Editing a nanobody against a bacterial carrier domain-containing protein

Our target is a bacterial carrier domain-containing protein: MEELLTKVRTAFQSAFSIDPQTVTIDTVPSDVPAWDSMGHVTLASSLEQAFGLTFDVDDLMAMEDVKSICRVVQSKLGQVQRA

Our starting nanobody, numbered sequentially along the chain, is: DVQLVESGGGLVQAGGSLRLSCAASGFTFSSHAMYWGRQAPGKGREWVSGINPSGFFKAYASSVKGRFTISRDNAKNTLYLQMNNLKPEDTALYYCVKSNAGGPSWNSFDDDNYYWGQGTQVTVSS

A model of the two together, with the target as the first chain:
């Protein structure tokens, strides 16, 4: 979903101060120098704010790349709608 | 069949170090997040540390942060916990824990979501 990726890109910009246009579905941590263990926590916080979600440790463990982030976010949004 | 076999526990003086190992089999180790949990005598199970499949992200309970280091060797299907500056309150049975694919939350110790090994005893004397 383009709208979902747009919000993900905004979270990357907020967390890492990078051009959101450089973030694609194929982006992996090696493409983003600031995306280390500490940066991962910062990114997760930015994603929570962008989507109105709360992530637990298992969610952070599943976020291996942008593709995985999108999958986790979609799953969490589905859970919130049902709840 | 999934098997998780912990080793490396023992008796150690406060301030000492131990390295725990967990040999994993029966599943694709490199595709799963792995955790260490523990249970002190008369207490419930407690989350200690977790590591994502690739090993780039590691998380720790506040009580062990800065003292324990989780790692994994996906070529050897082995999970590790390096425990430094051990304290008597670290005394517990330590478990290697595998998340089930798509498992929801570490905060819920539901057997349907996690597979726990048999544990290795760590005893820290003062």
């Amino acid at each position: 979903m383009e709208e979902l990726l747009t919000k993900v890109r905004t979270a990357f910009q907020s967390a890492f101060s990078i051009d959101p246009q450089t973030v694609t579905i194929d982006t992996v941590p090696s493409d983003v120098p600031a995306w280390d263990s500490m940066g991962h926590v910062t990114l997760a916080s930015s994603l929570e704010q962008a989507f109105g979600l709360t992530f637990d440790v298992d969610d952070l463990m599943a976020m291996e790349d942008v593709k995985s982030i999108c999958r986790v976010v979609q799953s969490k949004l589905g859970q919130v709608q049902r709840a | 069949d999934v098997q998780l076999v912990e080793s490396g526990g023992g008796l150690v003086q406060a301030g000492g170090s131990l390295r725990l190992s967990c040999a994993a089999s029966g599943f694709t180790f490199s595709s799963h997040a792995m955790y260490w949990g523990r249970q002190a005598p008369g207490k419930g199970r407690e989350w200690v540390s977790g590591i994502n499949p690739s090993g780039f992200f590691k998380a720790y309970a506040s009580s062990v942060k800065g003292r324990f280091t989780i790692s994994r060797d996906n070529a050897k299907n082995t999970l590790y916990l390096q425990m430094n500056n051990l304290k008597p309150e670290d005394t517990a049975l330590y478990y290697c824990v595998k998340s089930n694919a798509g498992g929801p939350s570490w905060n819920s110790f539901d057997d349907d979501n996690y597979y726990w090994g048999q544990g290795t005893q760590v005893t820290v004397s003062s």

Every structure and binding effect we discuss is computed rather than measured.

1. Combining p.Ile51Tyr, p.Ser54Thr and p.Trp106Glu weakens predicted binding. In the parent, our best design so far, Ile51 grazes target Met61, Ser54 hydrogen-bonds to target Glu64, and Trp106 makes a backbone hydrogen bond with target Asp58. The mutant cannot be placed reliably, so repulsion between the new glutamate and that aspartate is only a guess.

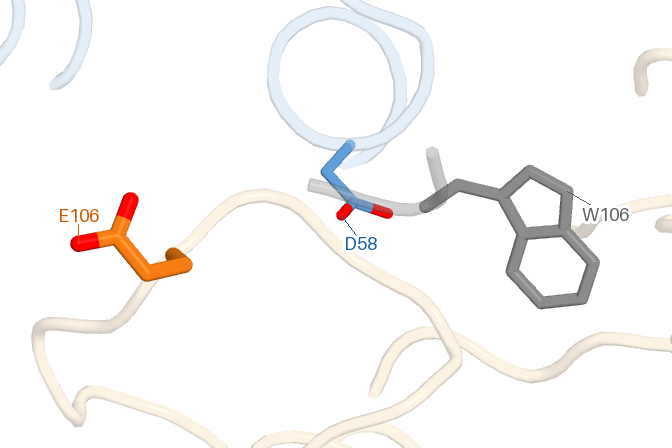
Here p.Trp106Glu is overlaid on the parent's pose near target Asp58, with the old side chain gray, the new orange and the target blue. Only one of the repeated predictions is pictured each time, with dashes for its possible hydrogen bonds; the text follows the consensus of the predictions, so the two can differ.

2. Next come p.Asn52Pro, p.Ser54Pro and p.Phe56Tyr. Predicted affinity worsens. The parent's Asn52 and Ser54 hydrogen-bond to target Glu64, while its Phe56 rests against target Pro29, His40 and Glu64. The new pose is uncertain, but proline cannot donate those bonds and may distort the CDR2 loop. We keep the parent.

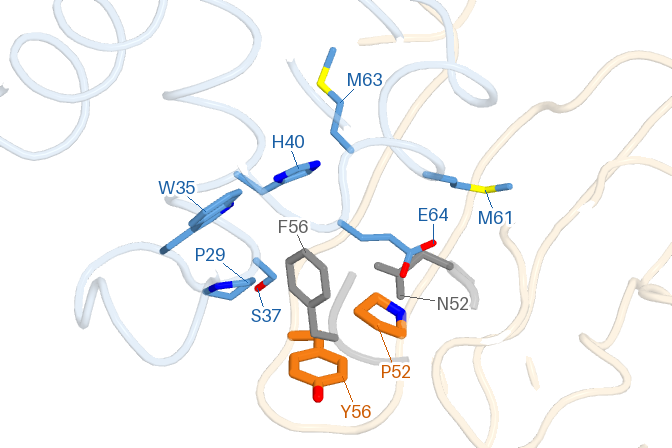
We see p.Phe56Tyr and p.Asn52Pro with target Pro29, His40, Met61 and Glu64.

3. Together, p.Lys58Thr, p.Pro104His and p.Trp106Arg are expected to improve binding. Binder Thr58 turns a glancing contact with target Ser37 into a backbone hydrogen bond. Binder Arg106 lies against target Asp58, replacing tryptophan's backbone bond, and plausibly suits its negative charge. Binder His104 makes no lasting contact, where proline brushed target Asp56 and Asp58. We cannot divide the credit, and all three go forward.

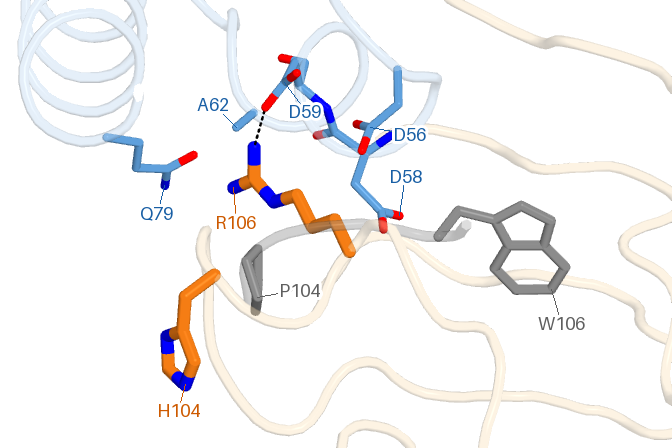
With the parent overlaid on the mutant's pose, p.Trp106Arg and p.Pro104His appear near target Asp56, Asp58 and Asp59.

4. Combining p.Ile51Pro, p.Phe57Gly and p.Asn107Ser greatly weakens predicted binding. The parent's Phe57 nestles among target Ser37, His40, Val41, Leu60 and Met61, whereas its Ile51 and Asn107 only skim the target. No dependable pose emerges. Glycine would leave that largely hydrophobic patch uncovered, though the other edits may contribute.

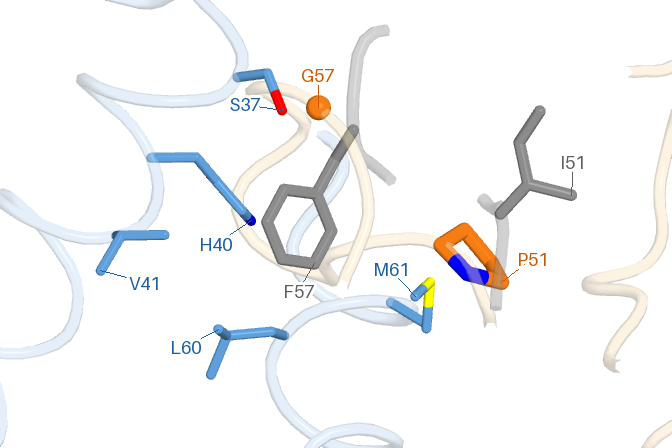
On the parent's pose, p.Phe57Gly and p.Ile51Pro appear with target His40, Val41, Leu60 and Met61.

5. Now take p.Pro53Arg and p.Ala59Gly. Predicted affinity falls sharply. The parent's Pro53 sits against target Glu64, and its Ala59 lightly touches target Val57 and Met61. Arginine near glutamate sounds attractive, yet we get no trustworthy pose. Perhaps arginine is too bulky, or glycine loosens the backbone.

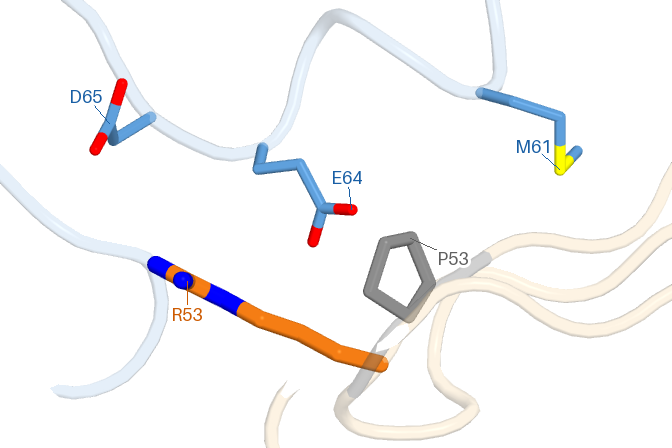
Here is p.Pro53Arg with target Met61, Glu64 and Asp65.

6. Alone, p.Pro53Ala is expected to improve binding. Where proline simply leaned on target Glu64, alanine makes a backbone hydrogen bond to it. Replacing proline frees a backbone NH, but arginine would do that too, so small size may also matter. This mutant becomes the parent.

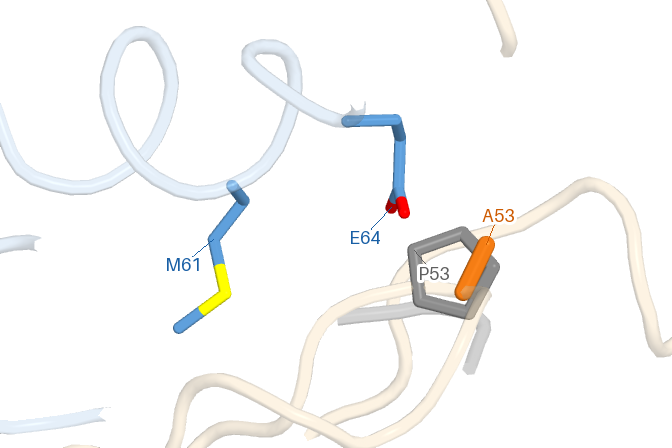
We see p.Pro53Ala beside target Met61 and Glu64.

7. Pairing p.Gly50Ser with p.Ile51Leu greatly weakens modelled binding. Binder Ser50 presses on target Met61, which glycine only grazed, and Leu51 stays as marginal as isoleucine. Meanwhile, binder Ala33 loses its packing against that methionine, and binder Tyr35 and Tyr114 lose their hydrogen bonds to target Asp58. A local gain seems to displace more valuable contacts.

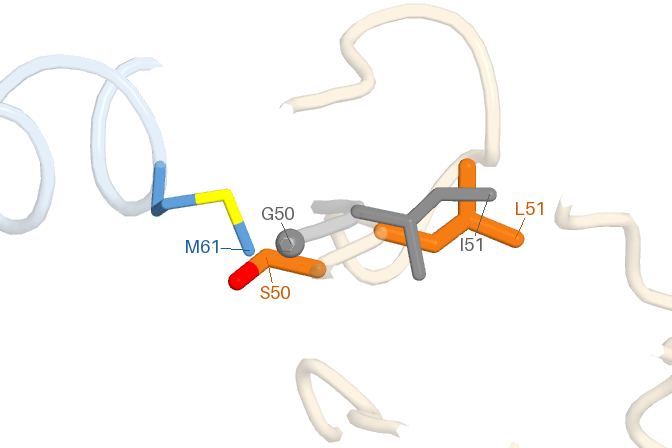
This view shows p.Gly50Ser and p.Ile51Leu with target Met61.

8. Next are p.Ser99Leu and p.Asn107Gly. Predicted affinity improves. Binder Leu99 reaches target Asp58 and packs against it, where serine had no stable contact. Position 107 has none before or after. The added packing is a plausible cause, although glycine could help by reshaping CDR3. Both edits go forward.

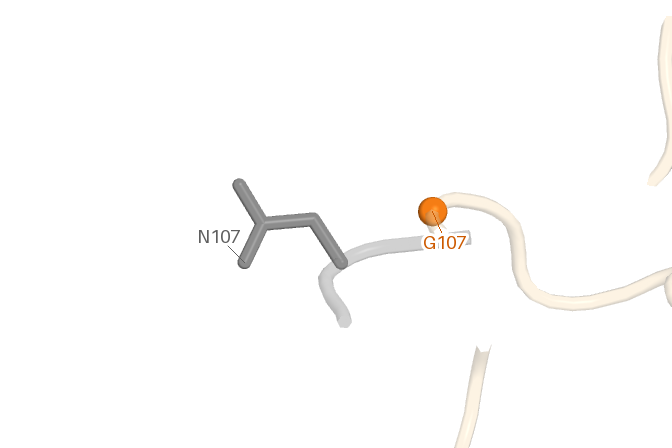
Here is p.Asn107Gly, with the parent overlaid on the mutant's pose and no target residue close enough to draw.

9. Together, p.Ala33Gly, p.Phe56Leu and p.Leu99Tyr are expected to weaken binding severely. The parent's Phe56 now lies against target Pro29, Trp35 and His40, its Ala33 against target Met61, and its Leu99 against target Asp58. Each edit alters a packing residue, and without a reliable pose we cannot apportion the loss.

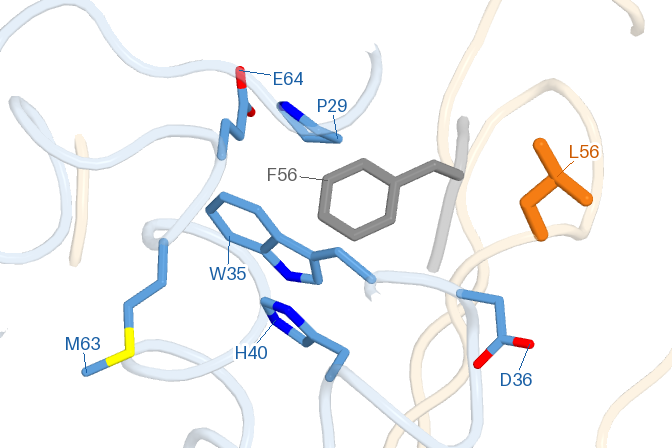
We see p.Phe56Leu with target Pro29, Trp35 and His40.

10. Pairing p.Ala33Met with p.Phe56Tyr greatly weakens predicted binding. The mutant's placement is unresolved. Methionine may crowd target Met61 where alanine fitted, and tyrosine's hydroxyl may be unwelcome beside target Pro29, Trp35 and His40. Either could account for the result.

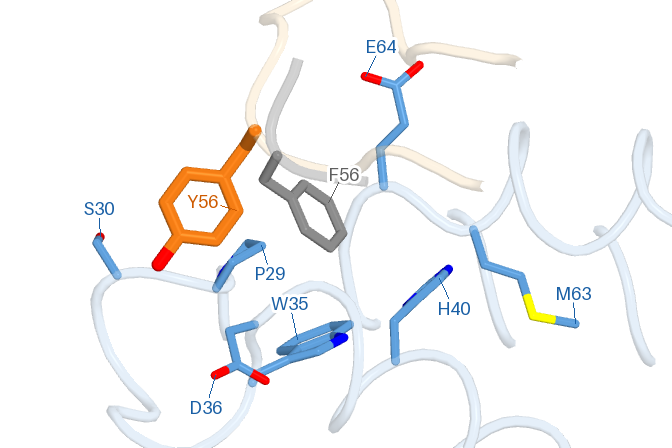
This view shows p.Phe56Tyr near target Pro29, Trp35 and His40.

11. Now consider p.Phe57Ser alone. Predicted affinity drops steeply. No convincing pose remains, and here the loss belongs to a single edit. A small polar serine presumably cannot replace the ring that covers target Val41, Leu60 and Met61 and reaches target Ser37 and His40.

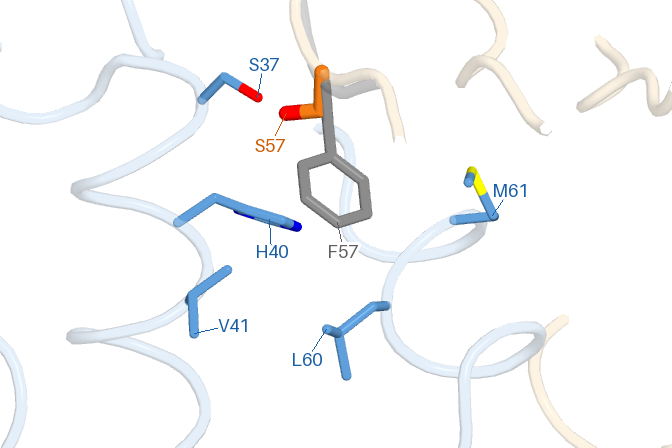
On the parent's pose, p.Phe57Ser appears with target Ser37, His40, Val41, Leu60 and Met61.

12. Together, p.Tyr35Phe, p.Ile51His and p.Phe57Leu are expected to weaken binding greatly. Binder position 35 gives up the hydroxyl that bonds to target Asp58, position 51 turns polar near target Met61, and position 57 loses its ring. With the pose uncertain, we can only suspect that hydrophobicity alone is insufficient at 57.

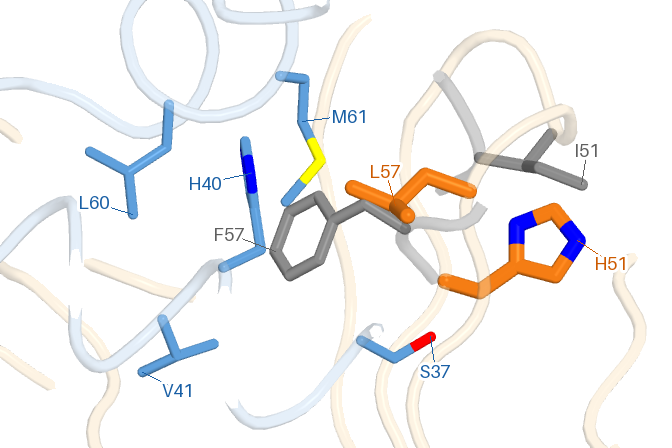
Here are p.Phe57Leu and p.Ile51His with target His40, Val41, Leu60 and Met61.

13. By itself, p.Phe56Glu greatly weakens predicted binding. The parent's phenylalanine meets the rings of target Pro29, Trp35 and His40, while the mutant finds no credible placement. Glutamate probably sacrifices that packing and brings negative charge to an already acidic surface.

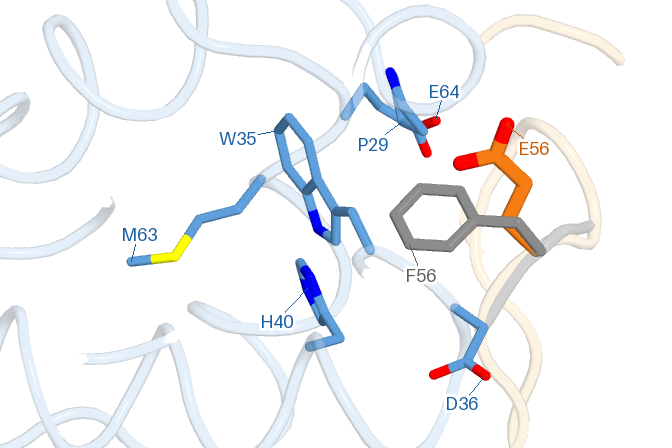
On the parent's pose, p.Phe56Glu appears near target Pro29, Trp35, Asp36, His40 and Glu64.

14. We turn to p.Phe57Ile, p.Thr58Asn and p.Leu99Tyr. Computed affinity is much worse. At stake are the phenylalanine's broad packing, the threonine's backbone bond to target Ser37, and the leucine's contact with target Asp58. We lack a dependable pose, but the result fits every other replacement of binder Phe57.

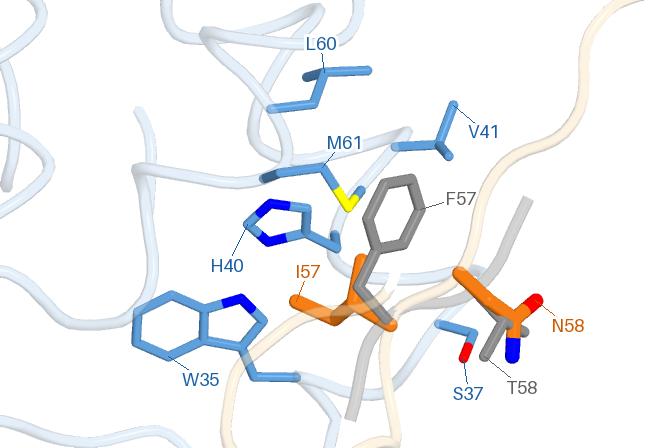
We see p.Phe57Ile and p.Thr58Asn with target Ser37, His40, Val41 and Met61.

15. Together, p.Leu99Ser, p.His104Val and p.Asp112Glu are expected to weaken binding. Restoring binder Ser99 removes the packing against target Asp58. Binder position 104 trades faint contacts with target Asp58 and Asp59 for a brush with target Gln79, and position 112 stays disengaged. This supports a role for Leu99 without isolating it.

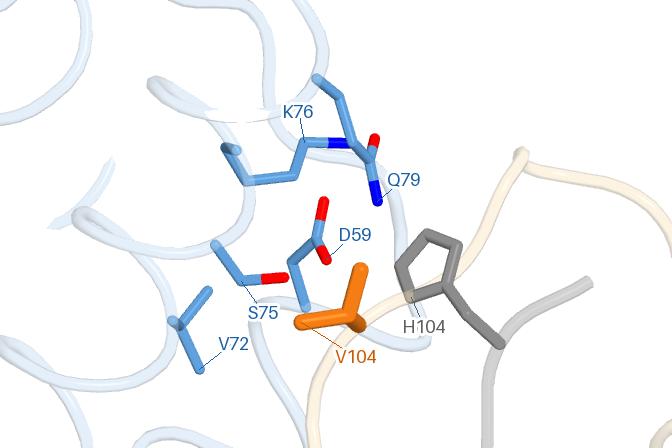
With the parent overlaid on the mutant's pose, p.His104Val appears near target Asp59 and Gln79.

16. Combining p.Phe56Asn, p.Ala59Ser and p.Tyr114Lys greatly weakens predicted binding. Binder Asn56 merely skims target Pro29 and Ser37, losing the ring's packing, while Ser59 grazes target Met61 as alanine did. Binder Lys114 replaces tyrosine's hydrogen bond and packing with a salt bridge to target Asp58, but binder Asp111 now approaches that same negative charge. The salt bridge apparently cannot offset these costs, and the parent stays.

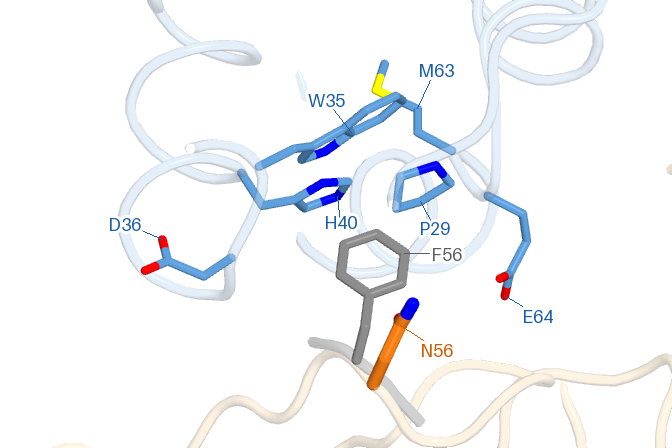
Here is p.Phe56Asn with target Pro29, Trp35 and His40.

The best design is therefore mutant 8, carrying p.Pro53Ala, p.Lys58Thr, p.Ser99Leu, p.Pro104His, p.Trp106Arg and p.Asn107Gly. It is predicted to bind far better than the start, with moderate confidence in its modelled interface.

Its sequence is: DVQLVESGGGLVQAGGSLRLSCAASGFTFSSHAMYWGRQAPGKGREWVSGINASGFFTAYASSVKGRFTISRDNAKNTLYLQMNNLKPEDTALYYCVKLNAGGHSRGSFDDDNYYWGQGTQVTVSS

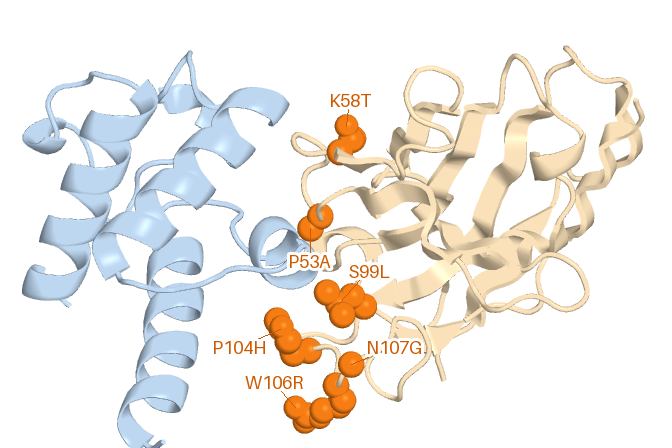
The whole complex shows the target pale blue, the binder pale orange, and side chains that differ from the start as orange spheres.

So what does this target want? The predictions favor phenylalanine at binder positions 56 and 57, the first against target Pro29, Trp35 and His40, the second over the helical patch around target Val41, Leu60 and Met61. Binder Ala33 and Trp47 add packing on target Met61 and Val57, respectively.

Around that core, they favor hydrogen bonds: binder Asn52, Ser54 and a small Ala53 with target Glu64, and binder Tyr35 and Tyr114 with target Asp58. Binder Thr58, bonded to target Ser37, and Leu99, packed against target Asp58, also look useful, as may Arg106, though each arrives alongside other edits.

The predictions argue most directly against glutamate at binder position 56 and serine at 57. More tentatively, from combined edits, they disfavor other replacements of those rings, new prolines in CDR2, extra bulk near target Met61, and negative charge near target Asp58.